# A minibinder against a 4Fe-4S dicluster protein

The surface covered by this minibinder consisted of short helical stretches and neighbouring loops, with a hydrophobic patch bordered by charged side chains. It belonged to a 4Fe-4S dicluster domain-containing protein from a candidate division NC10 bacterium. All structures and changes in binding described here were computed, and none was measured.

Target sequence: MAATTVTKLRTREEVIEQARAATKSYVSAAVTIQINDAWCKGCAICVAFCPKDVLKMNRMDKVEVKALEACTKCLRCEQLCPDFAIVVFGEPGKSKG

Starting binder sequence: PSMAEYERYRAELMVSFAKEDHPNYSDDQIRDYIVSLMEKSLRRYLKNNPDKANKLISEIKAIAKNLDSAKAAFRRYLRIRRQLQ

The binder met the target mainly through helices 1, 2 and 4. A script chose the mutations, and each variant was built from and compared with the reference, the best design up to that point. Mutations always refer to the binder.

## Helices 1 and 2 along the target surface

Of the starting reference and the variant with Leu13→Asn and Glu20→Ala, the better predicted binder was the reference. On helix 1, Leu13 had packed against target Gln79, and Glu20 had formed a salt bridge with target Arg76. Asn13 only grazed target Gln79 and Leu80, while the small, uncharged Ala20 hardly reached Arg76. Either loss could have been responsible.

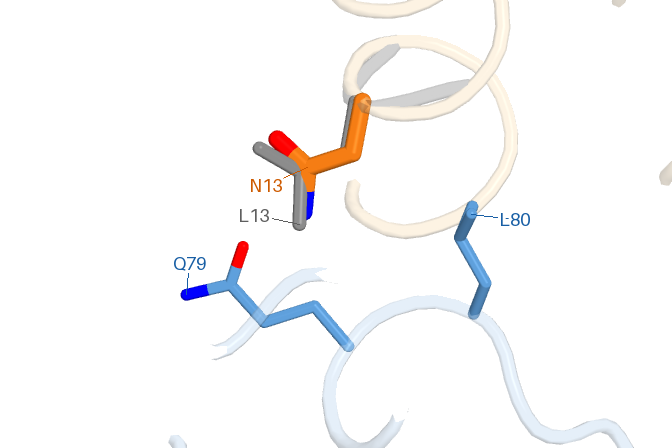
Leu13→Asn near target Gln79 and Leu80, with the old binder laid onto the new pose (old side chain gray, new one orange, target residues blue). Each close-up shows one of several predicted models, with close polar atoms joined by dashes; the text counts only contacts that most of the models share.

Against the reference, Glu20→Phe with Ser41→Gln likely lost on binding by a wide margin. The first mutation removed an acidic partner of target Arg76. The second lengthened a small helix 2 side chain that had rested on target Cys43, possibly crowding that loop. The variant could not be placed reliably on the target, so both explanations remained inferences.

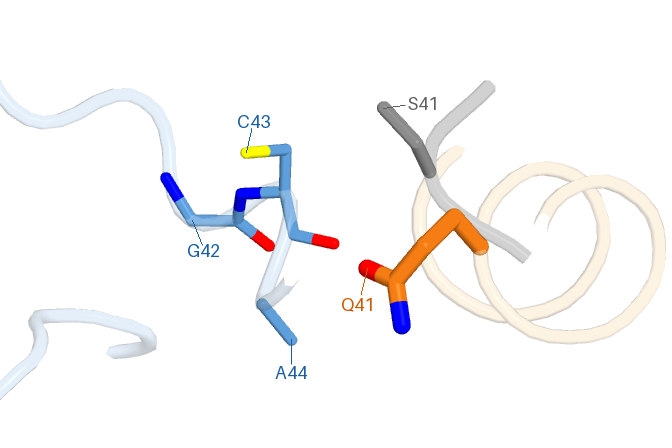
Ser41→Gln beside target Gly42, Cys43 and Ala44.

The binder was next changed by Arg44→Phe, and a severe impairment of predicted binding followed. From helix 2, Arg44 had packed on target Gly42 and hydrogen-bonded to the backbone of Gly42 and Cys43. No dependable pose emerged for the variant. A phenyl ring cannot donate such bonds, which suggested that this loop suited a long, polar side chain.

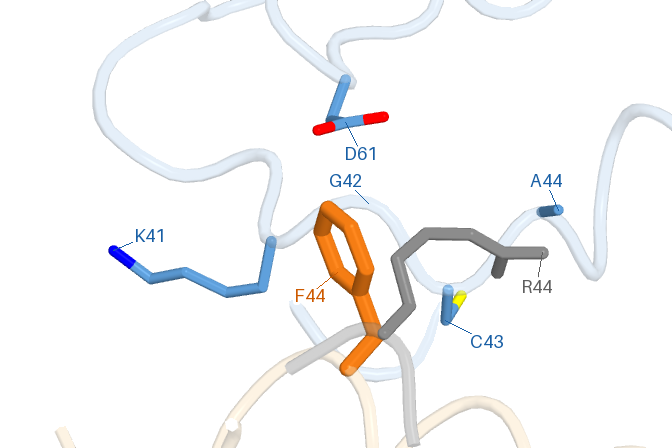
Arg44→Phe near target Lys41, Gly42, Cys43, Ala44 and Asp61.

Where Leu13→Tyr and Arg44→Thr were made, predicted affinity slipped. Tyr13 packed on target Gln79 as leucine had. Thr44, however, made only glancing contact with target Gly42 and lacked arginine's hydrogen bonds to the backbone. The contacts pointed to threonine's short reach, although the two mutations were not separated.

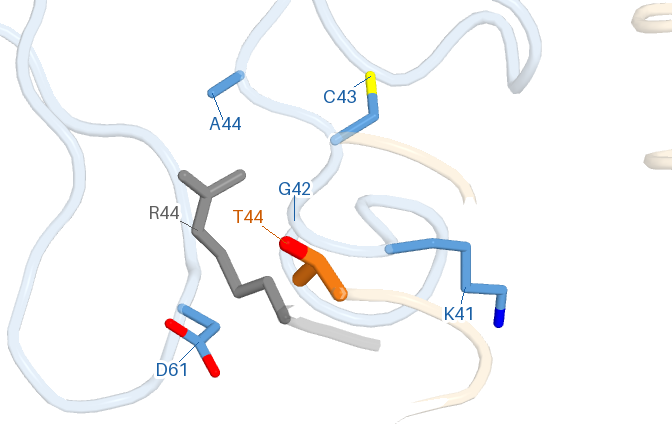
Arg44→Thr near target Lys41, Gly42, Cys43, Ala44 and Asp61.

## The hydrophobic patch and its border

Modeling suggested that, upon Phe17→His and Phe74→Ile, the binder lost much of its affinity. Phe17 on helix 1 had lain against target Phe49, Arg76 and Leu80, whereas Phe74 on helix 4 had only brushed target Ile45. The variant's placement was uncertain. A smaller, more polar ring in that largely nonpolar site was a plausible cause, but a contribution from Ile74 could not be excluded.

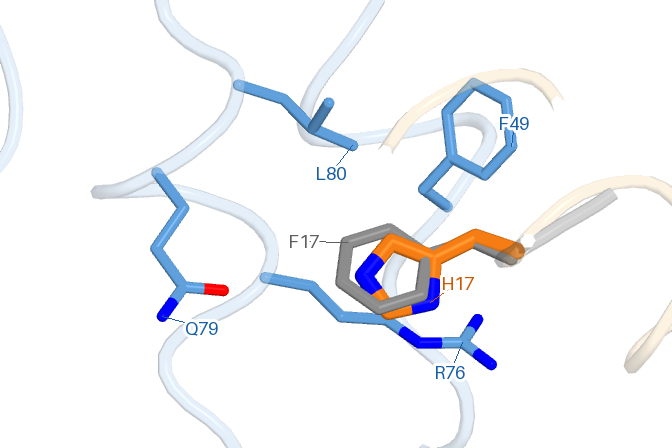
Phe17→His among target Phe49, Arg76, Gln79 and Leu80.

Between the reference and the variant with Asp21→Asn and Leu37→Tyr, the reference was by far the better predicted binder. Asp21 on helix 1 had made a salt bridge with target Arg76, and Leu37 on helix 2 had packed on target Ala48 and Phe49. The variant settled into no convincing pose. The lost charge, the bulky ring or both may have upset the fit.

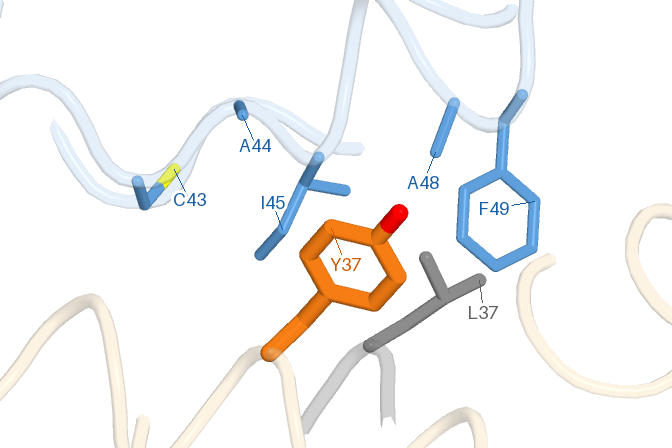
Leu37→Tyr near target Cys43, Ala44, Ile45, Ala48 and Phe49.

Against the reference, Tyr77→Trp likely won on binding. On helix 4, tyrosine had packed only on target Ile45, while tryptophan also covered target Cys43 and Pro82. A backbone hydrogen bond appeared between binder Arg81 and target Lys41 as well. The broader indole ring seemed to span the gap between two target loops and may have seated the helix more closely. This variant became the reference.

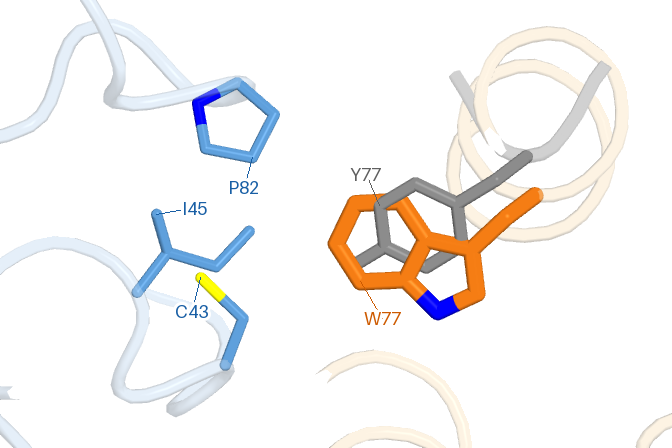
Tyr77→Trp against target Cys43, Ile45 and Pro82.

When the binder was changed by Ala18→Leu and Leu37→Ala, predicted binding was badly impaired. Both original residues had packed on target Phe49, from helices 1 and 2 respectively. No trustworthy pose was obtained. Exchanging the large and small side chains kept their total bulk, but may have crowded one side of the target's ring and left a hollow on the other.

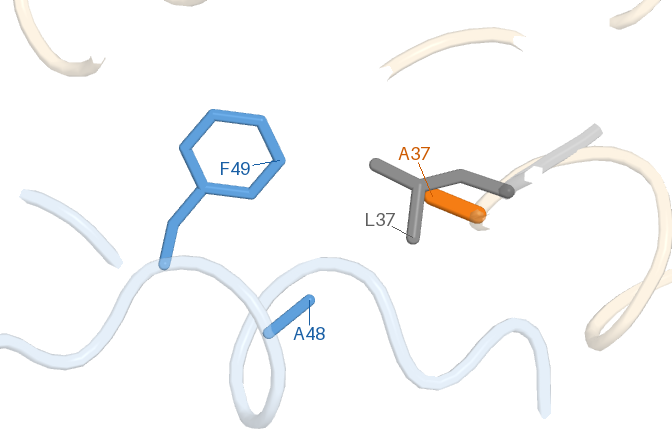
Leu37→Ala beside target Ala48 and Phe49.

With Ala18→Asn and Leu78→Ile, expected affinity fell steeply. Asparagine put a larger, polar group where alanine had touched target Phe49. On helix 4, isoleucine altered the branching of a side chain that had packed on target Pro82. Either could have disturbed a close fit, and the variant's position was too uncertain to tell which.

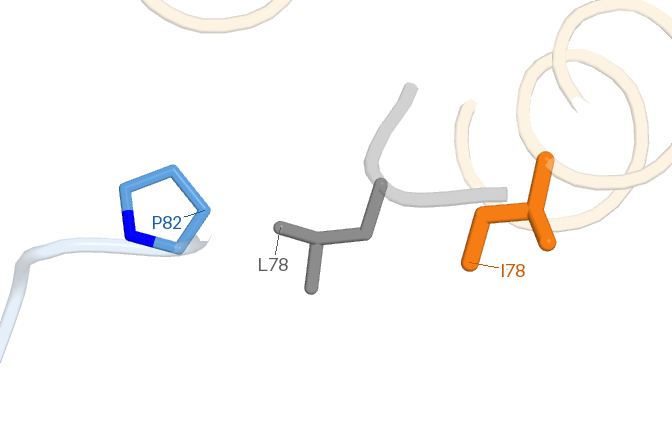
Leu78→Ile near target Pro82, with the variant laid onto the earlier design's pose.

Modeling indicated that, upon Arg44→Asn and Trp77→Phe, the binder lost a great deal of affinity. In this reference, Arg44 had hydrogen-bonded to the backbone of target Gly42 and packed on target Asp61, and asparagine scarcely reached either. Phe77 kept target Ile45 but gave up Cys43 and Pro82. The backbone bond from binder Arg81 to target Lys41 also disappeared. Both replacements appeared too small for their sites.

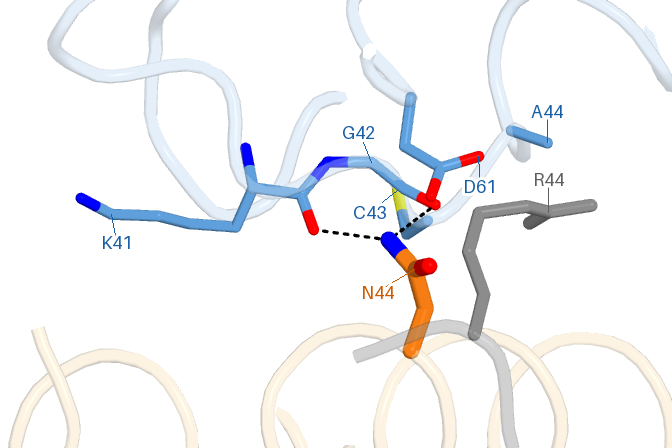
Arg44→Asn near target Lys41, Gly42, Cys43, Ala44 and Asp61.

Of the reference and the Leu37→Phe variant, the reference was predicted to bind far better. Leucine had packed on target Phe49, but the new ring met target Ile45 and Ala48 instead. Binder Gln85 gained contact with target Lys41, while binder Arg81 lost its backbone bond to that lysine and binder Arg10 left target Pro82. Such distant changes suggested that the extra bulk had shifted the whole binder.

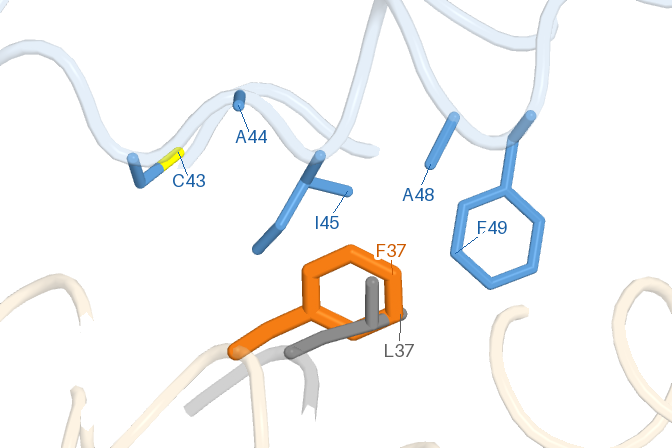
Leu37→Phe near target Cys43, Ala44, Ile45, Ala48 and Phe49.

Leu37→Val likely lost to the reference on binding. Valine kept target Phe49 and added Ile45. Binder Tyr33 gained a hydrogen bond to the backbone of target Ala48, and binder Arg44 packed on target Met57, but the backbone bond from binder Arg81 to target Lys41 was lost again. With both larger and smaller residues faring worse, position 37 appeared to need leucine's particular size and shape.

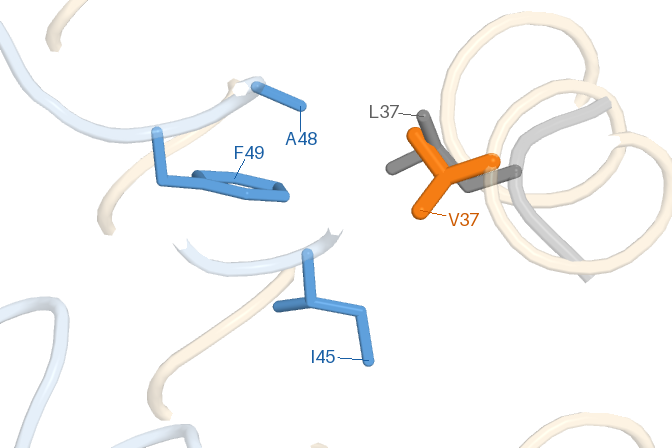
Leu37→Val against target Ile45, Ala48 and Phe49.

Changing the binder by Asp21→Asn and Tyr33→Trp brought a large predicted impairment. Asn21 traded the salt bridge for hydrogen bonds to target Arg76 and the backbone of target Phe49. On helix 2, Trp33 kept tyrosine's contact with Phe49 and added target Ala48, while binder Arg10 lost target Pro82. Neutral hydrogen bonds may have been a poor substitute for a charge pair, though the larger ring could also have been responsible.

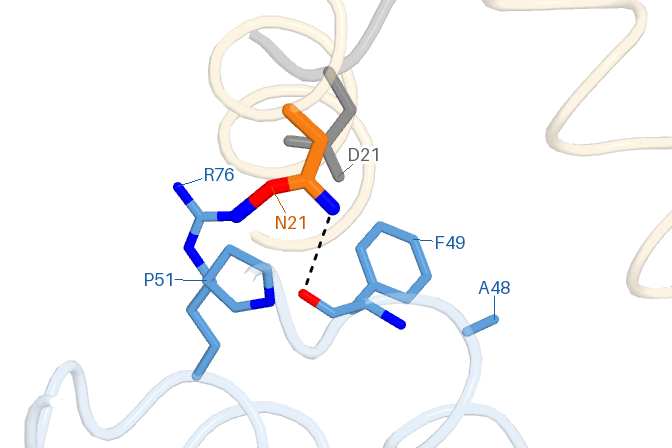
Asp21→Asn near target Ala48, Phe49, Pro51 and Arg76.

## Polar contacts around the patch

Where Arg44→Lys was made, predicted affinity was preserved. Lysine gave up the hydrogen bond to the backbone of target Gly42, but kept the packing on target Asp61 and formed a salt bridge with it. Binder Arg10 also gained contact with target Phe84. Taken with the phenylalanine, threonine and asparagine variants, this suggested that length and positive charge mattered more than any particular bond. The reference kept Arg44.

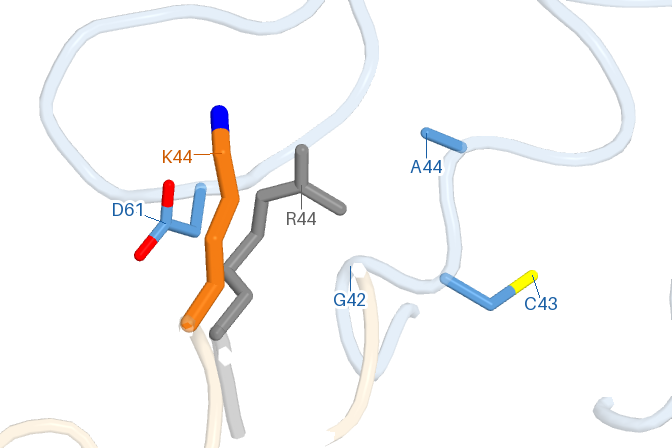
Arg44→Lys near target Gly42, Cys43, Ala44 and Asp61.

Modeling suggested that, upon Arg10→Gln and Tyr33→Phe, the binder gained affinity. On helix 1, Arg10 had hydrogen-bonded to the backbone of target Gln79 and Cys81 and packed on target Leu80 and Pro82. Gln10 gave up that packing but bonded to the backbone of Gln79, Leu80 and Cys81. Its compact amide, both donor and acceptor, may have suited this exposed main chain. Phe33 packed on target Phe49 as tyrosine had. Both mutations were carried forward, their separate effects unresolved by this comparison.

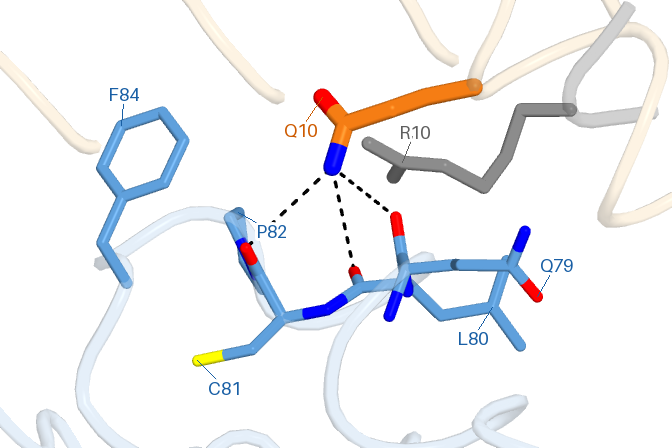
Arg10→Gln near target Gln79, Leu80, Cys81, Pro82 and Phe84.

Of the reference and the Phe17→Tyr variant, neither was the better predicted binder. Tyrosine kept the packing on target Phe49, Arg76 and Leu80 and added a hydrogen bond to target Gln79. That bond may only have repaid the cost of taking the hydroxyl out of water. Phe17 stayed in the reference.

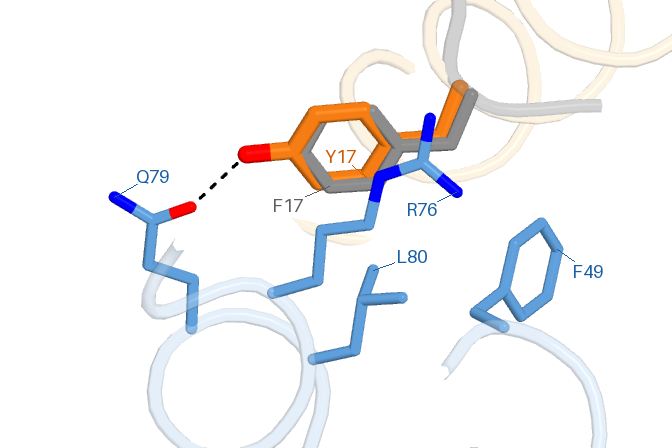
Phe17→Tyr among target Phe49, Arg76, Gln79 and Leu80.

## Helix 4 and the target's Lys41

Against the reference, Arg81→His likely won on binding. Near the end of helix 4, histidine kept the backbone hydrogen bond to target Lys41 and the packing on target Lys41 and Pro82. It replaced the salt bridge to target Asp83 with packing and a hydrogen bond. Binder Arg82 and Leu84 also gained backbone bonds to Lys41, so the shorter side chain may have let the helix end settle around that lysine. This variant became the reference.

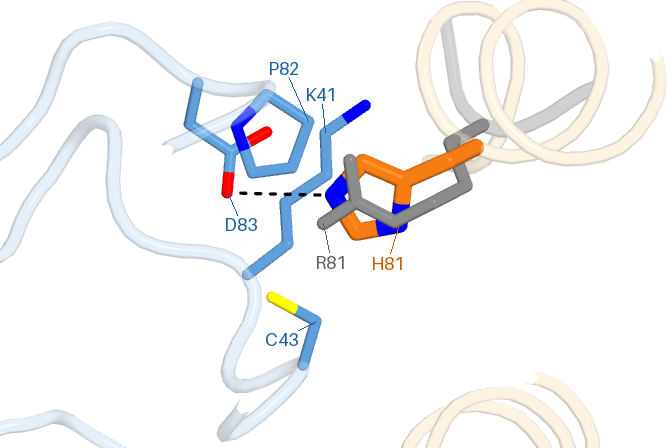
Arg81→His near target Lys41, Cys43, Pro82 and Asp83.

The binder was then changed by Lys52→Leu and Gln85→Asn, with no net effect on predicted binding. Position 52, on helix 3, had no lasting contact with the target as either residue. At the C-terminus, Gln85 had none either, and Asn85 merely brushed target Lys41. Both sites seemed too peripheral to matter much, and neither mutation was kept.

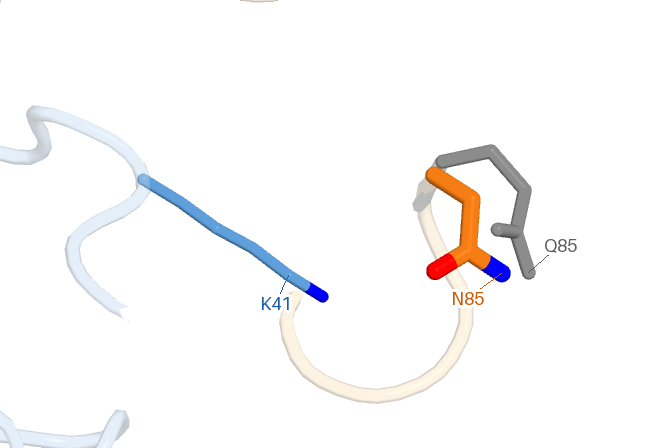
Gln85→Asn near target Lys41.

## The aromatic contact beside the target's Phe49

Where Phe33→Tyr was made, expected affinity held steady. Either ring packed on target Phe49, and the reference kept phenylalanine. Since restoring the hydroxyl made little difference, the earlier gain from Arg10→Gln with Tyr33→Phe probably came mainly from the glutamine.

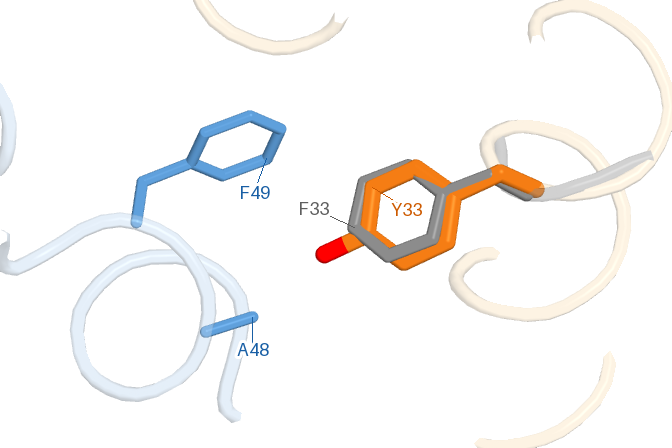
Phe33→Tyr beside target Ala48 and Phe49.

## The whole interface

The best design carried Arg10→Gln, Tyr33→Phe, Tyr77→Trp and Arg81→His. It was predicted to bind far better than the starting design, and its interface was modelled with confidence.

Its sequence: PSMAEYERYQAELMVSFAKEDHPNYSDDQIRDFIVSLMEKSLRRYLKNNPDKANKLISEIKAIAKNLDSAKAAFRRWLRIHRQLQ

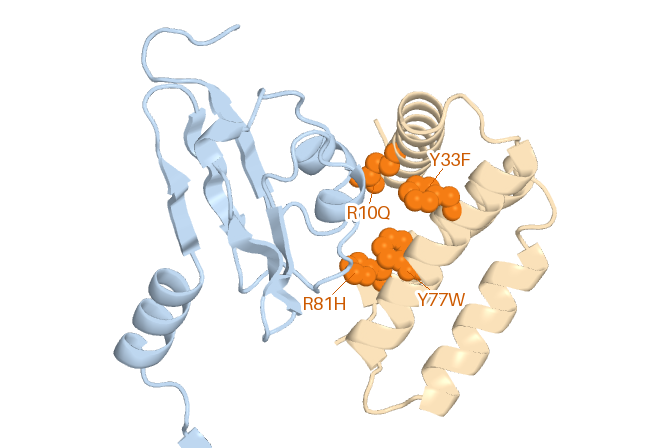
The final complex, with the target pale blue, the binder pale orange and the side chains that differ from the start as orange spheres.

The predictions favored a closely fitted hydrophobic cover for target Phe49: leucine at binder position 37 and phenylalanine or tyrosine at 17 and 33. They also leaned toward keeping alanine at 18, although it was only replaced alongside other mutations. On helix 4, they favored tryptophan at 77, spanning target Cys43, Ile45 and Pro82, with Leu78 retained against the proline.

Around that core, they favored histidine at binder position 81 against target Asp83, with the nearby binder backbone engaging target Lys41. Glutamine at 10 appeared to suit the target backbone from Gln79 to Cys81, and arginine or lysine at 44 suited the site by target Gly42 and Asp61. Acidic residues at 20 and 21, facing target Arg76, looked worth keeping, again on evidence from paired mutations.

The changes to avoid, by these predictions, were resizing binder Leu37, putting a short or nonpolar residue at 44, and removing the charges opposite target Arg76. New local contacts were no guarantee of better predicted binding, especially when contacts elsewhere were lost.